Designing a minibinder for a HicA family toxin

The target is a HicA family addiction module toxin from the Terrabacteria group.

Target sequence: MVLYAVPYKGKAVTQRDRLIERIRARPPEARFNDVRRLLEEYGWTFKRRKGSHAHFTKPGERTQTVPLVSGRYVKRYILDEIIDRLGLDE

Starting binder sequence: DEKKLKELIKKYEELWDERDKYREIVHYLEKEGDDELADIIKKLKAIMAILQKEINKVDREIDELEQ

Backbone model:
């Protein structure tokens, strides 16, 4: 993992941090690619997409299934599920 | 058989769409934090569990055909 350590008032902001903040904002129409990247950053593997549902797996975890709206968007309630599951509000 | 695979994927998607309707309702009902809603939440989750068993069955049939 490569961190872009730009010291500004003692903090480093990474691309992962920006992605986390974007999802934590719970946009009404989050893009699937952002959700996929976030899950992959946390060790989830994109297993497959069947129709309008993308399936992610992680050893020892129940499958995370992500329904897509218009083939590319993720509803807010799914963002809430992912935020809770990944502990992003901690 | 590609025709059968297509029918199974359609069934799979219909089952997931139905399960998602309950999943979204349960999400917002749980956010209310109202103990009066506990029984209806439980019933909706039971419906989701039934749908999940059917989804798993269709998923296995799809996987067998894609081998």
């Amino acid at each position: 993992m490569v961190l872009y350590a730009v010291p500004y008032k003692g903090k480093a902001v990474t691309q992962r941090d920006r992605l986390i903040e974007r999802i934590r904002a719970r946009p009404p129409e989050a893009r699937f690619n952002d959700v996929r990247r976030l899950l992959e950053e946390y060790g989830w593997t994109f297993k497959r997409r069947k129709g309008s549902h993308a399936h992610f797996t992680k050893p020892g975890e129940r499958t995370q299934t992500v329904p897509l709206v218009s083939g590319r968007y993720v509803k807010r309630y799914i963002l809430d599920e992912i935020i809770d599951r990944l502990g992003l509000d901690e | 058989d590609e025709k059968k695979l297509k029918e199974l994927i359609k069934k799979y998607e219909e089952l997931w769409d139905e399960r998602d309707k309950y999943r979204e309702i349960v999400h917002y009902l749980e956010k209310e934090g109202d103990d009066e809603l506990a029984d209806i939440i439980k019933k909706l989750k039971a419906i989701m569990a039934i749908l999940q068993k059917e989804i798993n069955k269709v998923d296995r049939e799809i996987d067998e055909l894609e081998q």

All structures and outcomes here are inferred from computer predictions, not measured.

1. Is the effect of the binder replacement H27Y on affinity positive, negative or null? Prediction: negative, compared with the starting design, which remains the reference that candidates are built from and judged against. His27, on the binder's first helix, rests against target Tyr77 and Asp80 and hydrogen-bonds to Asp80. Tyrosine still touches both and reaches target Glu81, but its hydrogen bond goes to Asp84. The shorter histidine may fit this acidic patch better.

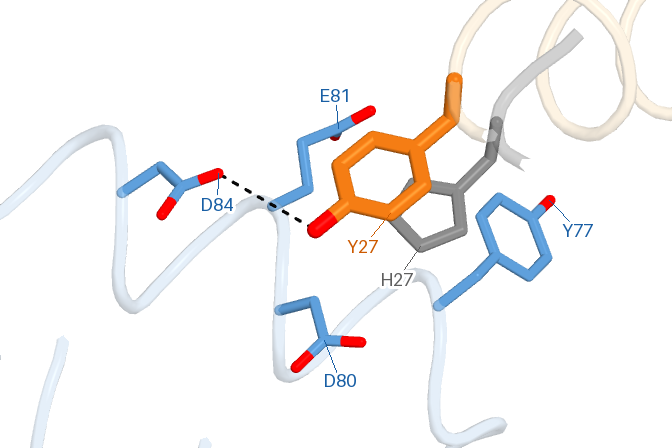
H27Y beside target Tyr77, Asp80, Glu81 and Asp84, with the old side chain gray, the new one orange and target residues blue. Throughout, dashed lines are the polar contacts of just the one model drawn; the discussion ignores those that don't recur across predictions.

2. Would D17G/K31Q give a better binder than the reference? Prediction: no, a far worse one, with no reliable placement on the target. In the first helix, Asp17 only grazes target His53, and Lys31 grazes target Asp80. Such light contacts explain little. Glycine may loosen the helix, or losing a positive charge near Asp80 may matter.

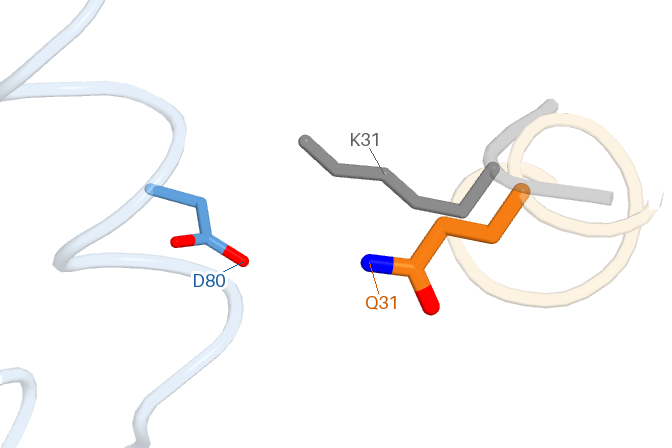
K31Q laid onto the reference pose, near target Asp80.

3. If D20E/R23A is introduced, what happens to binding? Prediction: it decreases, and the docking becomes uncertain. Binder Asp20 hydrogen-bonds to target His53 and touches Pro67. One turn along, Arg23 bonds to the backbone of target Thr65, lies against Tyr77 and forms a salt bridge with Glu81. Alanine cannot make those polar links, and glutamate may overreach His53, so either could be responsible.

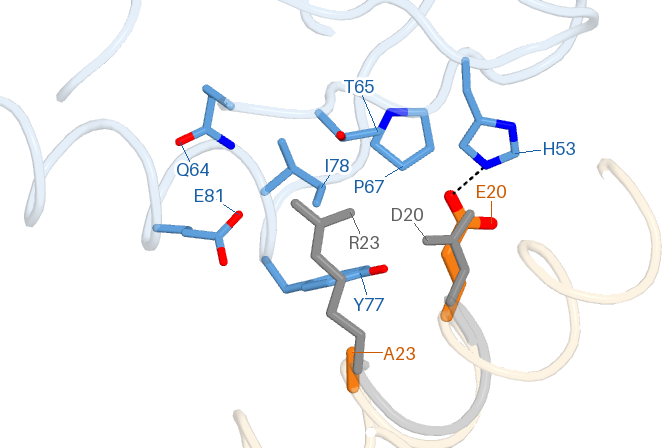
D20E/R23A with target residues including His53, Thr65, Pro67, Tyr77 and Glu81.

4. Does R23T/Y28L sacrifice binding strength? Prediction: yes, a great deal, and no dependable complex emerges. Threonine lacks the length and charge that let binder Arg23 link target Thr65 and Glu81. Leucine removes the ring that binder Tyr28 sets against target Tyr77. Both replacements alter the surroundings of that tyrosine, and their effects cannot be separated.

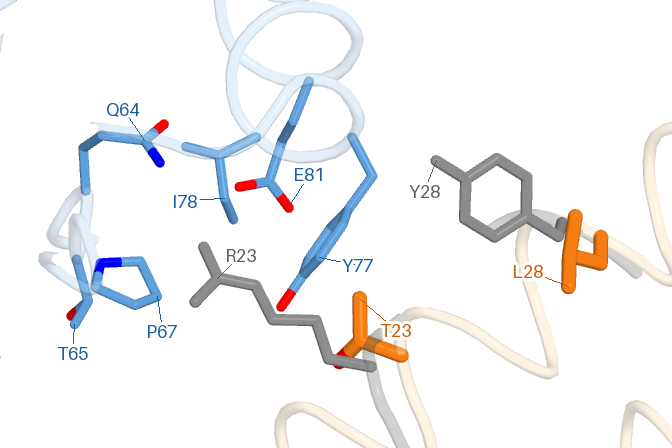
R23T/Y28L with target residues including Thr65, Tyr77 and Glu81.

5. What is the effect of W16Y/E18Q/Y28D/E64A on binding? Prediction: strongly negative, leaving the binder's position unresolved. Binder Trp16 covers His53, His55 and Thr65 on the target's strands, and tyrosine offers a smaller ring. Asp28 substitutes a charge for the aromatic contact with target Tyr77. These are likelier causes than the replacements of binder Glu18 and Glu64, which have no lasting target contact.

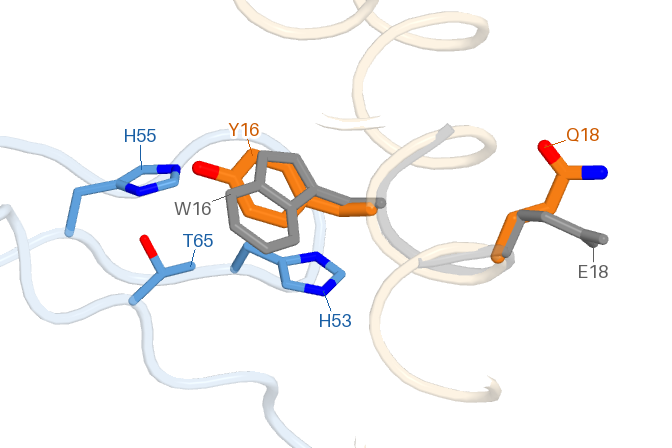
W16Y and E18Q laid onto the reference pose, near target His53, His55 and Thr65.

6. What happens to binding when the binder carries R23H/D59P? Prediction: it probably deteriorates sharply, and the pose is unreliable. Histidine is shorter than Arg23 and mostly uncharged, a poor partner for target Glu81. On the binder's second helix, Asp59 forms salt bridges with target Arg48 and Lys50. Proline gives these up and may also kink the helix.

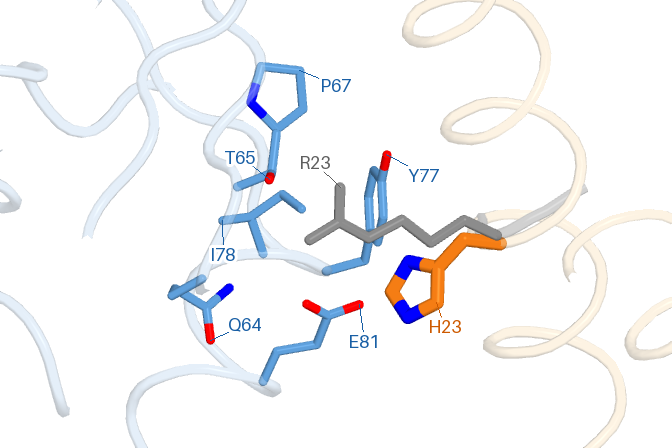
R23H laid onto the reference pose, with target residues including Thr65, Tyr77 and Glu81.

7. Is the effect of Y12S/E24Q/L37F/D59S on affinity positive, negative or null? Prediction: strongly negative, with no trustworthy docking. Binder Tyr12 leans on target Lys50 and hydrogen-bonds to His55, a span too long for serine. Binder Glu24 touches target Tyr77 and pairs with Lys75. Both Glu24 and Asp59 lose their charge, while Leu37 lies outside the interface. This candidate alone cannot show which change matters.

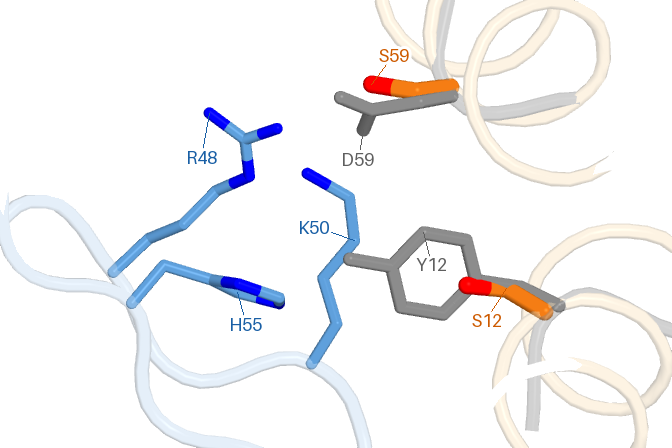
D59S and Y12S laid onto the reference pose, near target Arg48, Lys50 and His55.

8. Would Y12H/E13F/E24L/I62L give a better binder? Prediction: no, a far worse one that finds no settled position. Binder Glu13 touches Gly51 in a target loop and hydrogen-bonds to Ser52, including its backbone, which phenylalanine's side chain cannot do. Leu24 cannot pair with target Lys75, and the replacements of binder Tyr12 and Ile62 reshape the surface meeting target Lys50. Any of these may contribute.

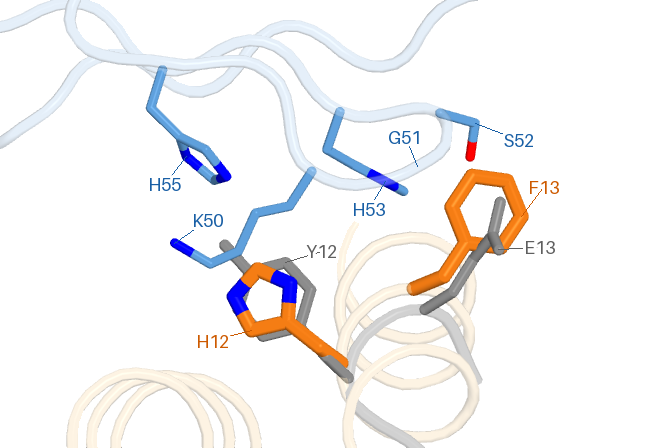
E13F and Y12H laid onto the reference pose, with target residues including Lys50, Gly51, Ser52 and His55.

9. If E24Q is introduced alone, what happens to binding? Prediction: it decreases greatly, and the complex is no longer modelled with confidence. Glutamine is about the size of glutamate, so it could presumably still touch target Tyr77, but it cannot form the salt bridge with Lys75. That points to the charge. This replacement could by itself account for candidate 7's outcome.

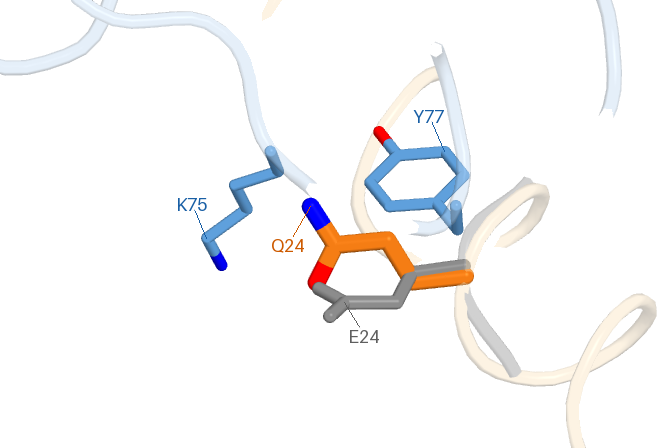
E24Q laid onto the reference pose, beside target Lys75 and Tyr77.

10. Does R23Q/E24F sacrifice binding strength? Prediction: yes, heavily, and the binder's placement is doubtful. These neighbors lose the charges that pair with target Glu81 and Lys75, respectively. Phenylalanine could in principle stack with target Tyr77, but nothing suggests that it compensates. The result fits the earlier ones at both positions.

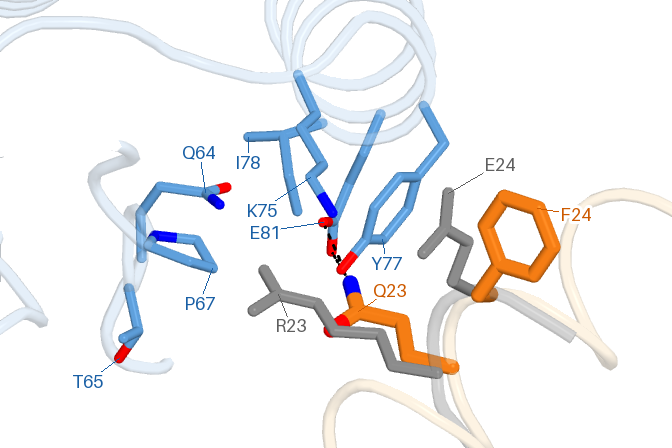
R23Q/E24F with target residues including Thr65, Lys75, Tyr77 and Glu81.

11. What is the effect of I9K on binding? Prediction: positive, and this candidate becomes the reference. Neither isoleucine nor lysine at this first-helix position holds a steady contact with the target. Elsewhere, binder Ile62 loses its contact with target Lys50. The contacts do not explain the gain.

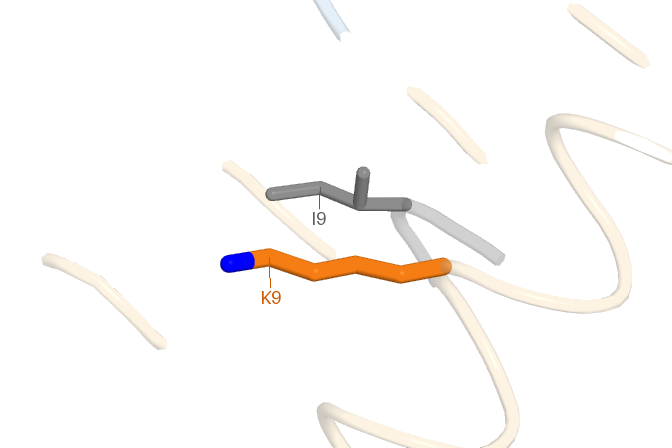
I9K, with no target residue close enough to draw.

12. What happens to binding when the binder carries Y28N/L44F? Prediction: it probably deteriorates, so the I9K design remains the reference. Asn28 loses the contact that tyrosine made with target Tyr77, and the binder shifts on the target. Position 44, on the second helix, stays out of contact. The missing ring is a plausible cause, though the bulkier Phe44 could disturb the binder's own packing.

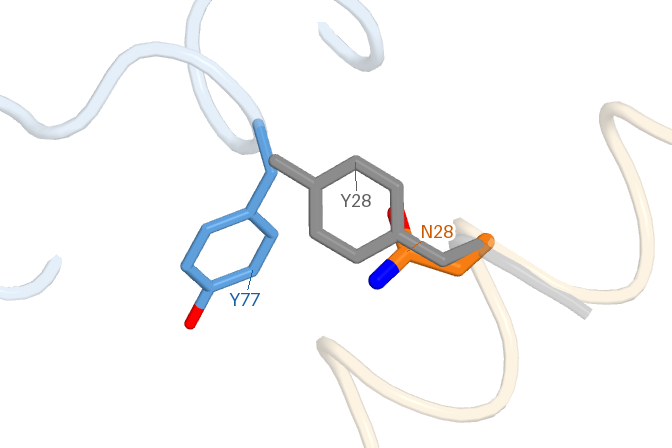
Y28N near target Tyr77.

13. Is the effect of Y12R on affinity positive, negative or null? Prediction: strongly negative, with no credible pose. Binder Tyr12 lays its ring against target Lys50 and hydrogen-bonds to His55. Arginine removes the ring and brings a positive charge near that lysine. Both lost packing and repulsion are plausible.

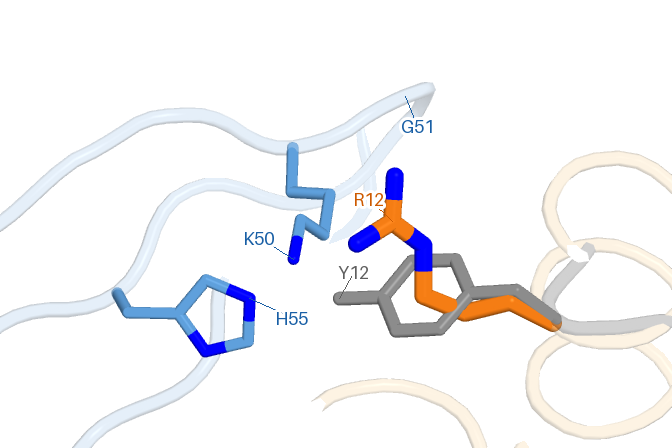
Y12R laid onto the reference pose, near target Lys50, Gly51 and His55.

14. Would R19H/R60A give a better binder? Prediction: yes, and it becomes the new reference. These positions, one on each helix, make no persistent target contact before or after. Yet binder Arg23 gains a further hydrogen bond to target Thr65, and Asp59 gains a backbone hydrogen bond with Lys50. Meanwhile, binder Trp16 loses touch with target His55, and Asp20 with Pro67. A subtle reseating may explain the gain, which cannot be assigned to either replacement.

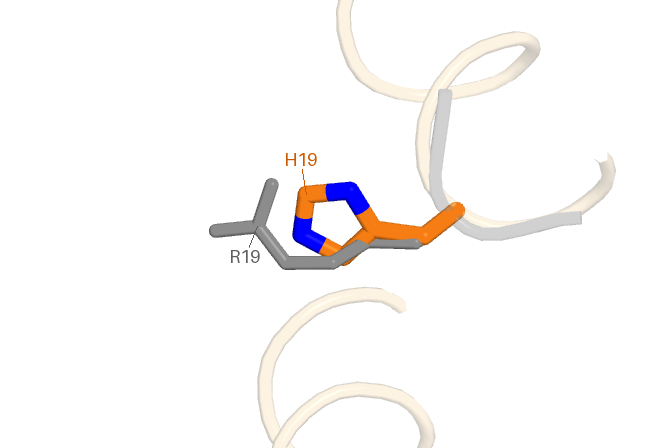
R19H, with no target residue close enough to draw.

15. If D17A/I25K/D59S/L65A is introduced, what happens to binding? Prediction: it increases, and all four replacements enter the reference. Binder positions 17, 25 and 65 have no steady target contact either way. Ser59 gives up the salt bridges with target Arg48 and Lys50 but keeps the backbone hydrogen bond with Lys50 and makes another hydrogen bond to it. Binder Asp63 now pairs with Arg48, perhaps covering the loss. No single replacement can be credited, but position 59 evidently need not be acidic.

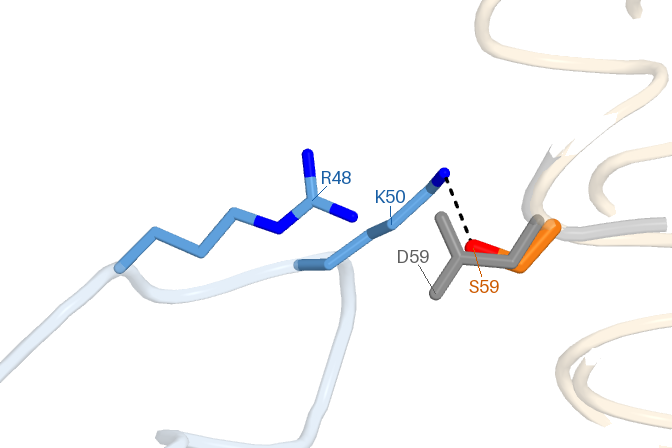
D59S beside target Arg48 and Lys50.

16. Does Y12S sacrifice binding strength? Prediction: yes, a great deal. Binder Tyr12 rests on target Lys50, whereas serine loses contact with the target. Binder Ser59 also loses its backbone bond with Lys50, Ile62 its renewed contact with Lys50, and Asp63 its salt bridge with Arg48. Trp16 regains target His55, but that is not enough. The tyrosine ring seems to hold Lys50 where the second helix can meet it.

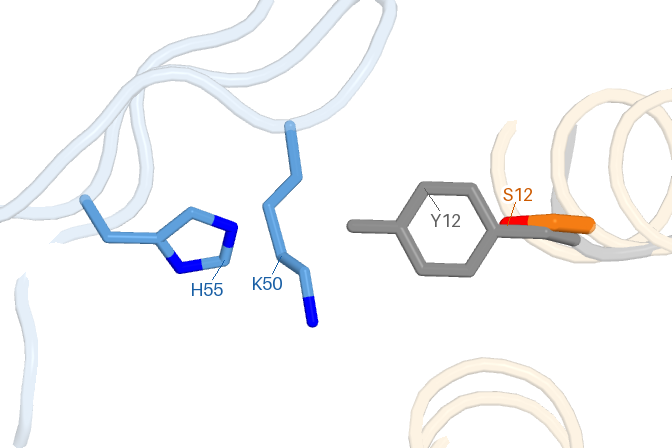
Y12S near target Lys50 and His55.

17. What is the effect of E13A/H27R/K31T/I62F on binding? Prediction: strongly negative, and the docking is uncertain. Ala13 cannot keep the side-chain hydrogen bonds to target Ser52. Arg27 suits target Asp80 in charge but may be too long for histidine's place. Binder Lys31 only brushes target Asp84, and Phe62 adds bulk beside target Lys50. The causes remain entangled.

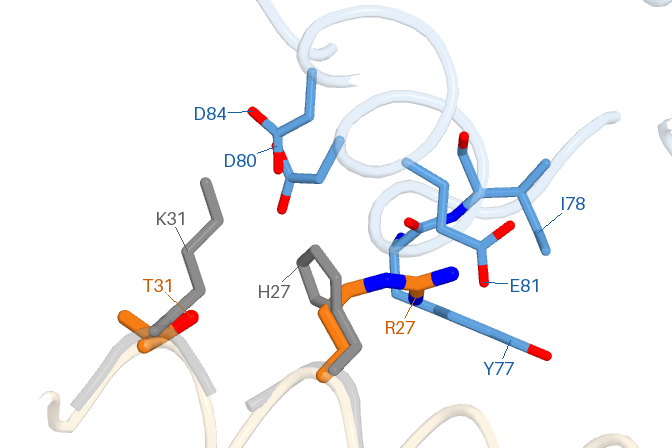
H27R and K31T laid onto the reference pose, with target residues including Tyr77, Asp80 and Asp84.

18. What happens to binding when the binder carries I50K? Prediction: it probably stays level, so the replacement is not kept. This second-helix position makes no steady target contact with either side chain, which may be why the added charge matters little.

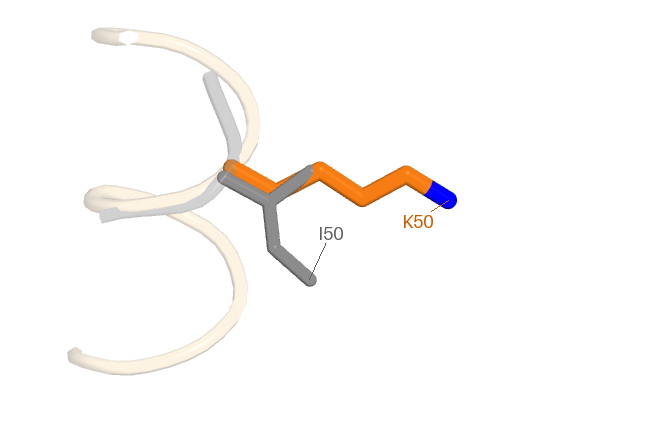
I50K, with no target residue close enough to draw.

19. Is the effect of D34K/E54Q on affinity positive, negative or null? Prediction: essentially null, and the reference stands. Position 34 is in the loop between the binder's helices, and position 54 is on the second helix. Neither engages the target before or after, consistent with their tolerating changes in charge.

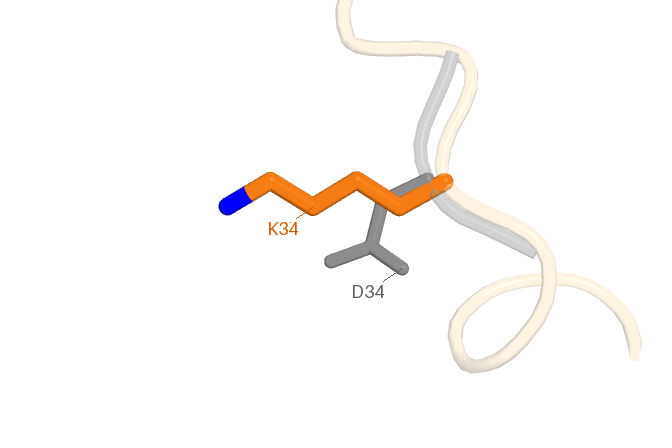
D34K, with no target residue close enough to draw.

The best design is candidate 15, which carries I9K/D17A/R19H/I25K/D59S/R60A/L65A. It is predicted to bind far better than the starting design, with a confidently modelled interface.

Final binder sequence: DEKKLKELKKKYEELWAEHDKYREKVHYLEKEGDDELADIIKKLKAIMAILQKEINKVSAEIDEAEQ

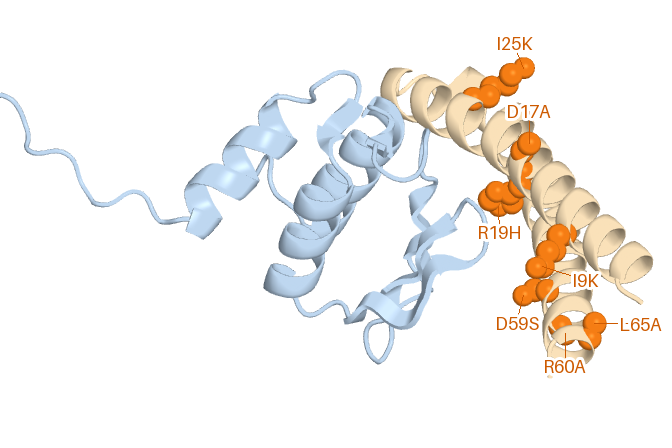
The final complex, with the target pale blue, the binder pale orange and side chains that differ from the start as orange spheres.

Against this target, the predictions favor keeping the first helix's contact face intact. Binder position 12 wants an aromatic ring against target Lys50. Position 24 wants glutamate beside target Tyr77, although its salt bridge with Lys75 is absent from the final model. Position 27 prefers histidine to tyrosine at target Asp80.

Other preferences are less certain, because those positions changed only in combinations. They are Glu13 bonding to target Ser52, Trp16 covering His53 and Thr65, Asp20 bonding to His53, and Tyr28 against Tyr77. Arg23 supplies a long, positive side chain linking target Thr65, Tyr77, Ile78 and Glu81, and every candidate lacking it is predicted to be worse. On the second helix, the favored arrangement surrounds target Lys50 with polar Ser59, hydrophobic Ile62 and acidic Asp63, which also pairs with Arg48.

The predictions argue against removing the ring at position 12, neutralizing Glu24 or shortening Arg23, and more tentatively against glycine or proline within the helices. The predicted gains come from candidates that mostly change positions outside the interface, so these are worth exploring while the main contacts are preserved.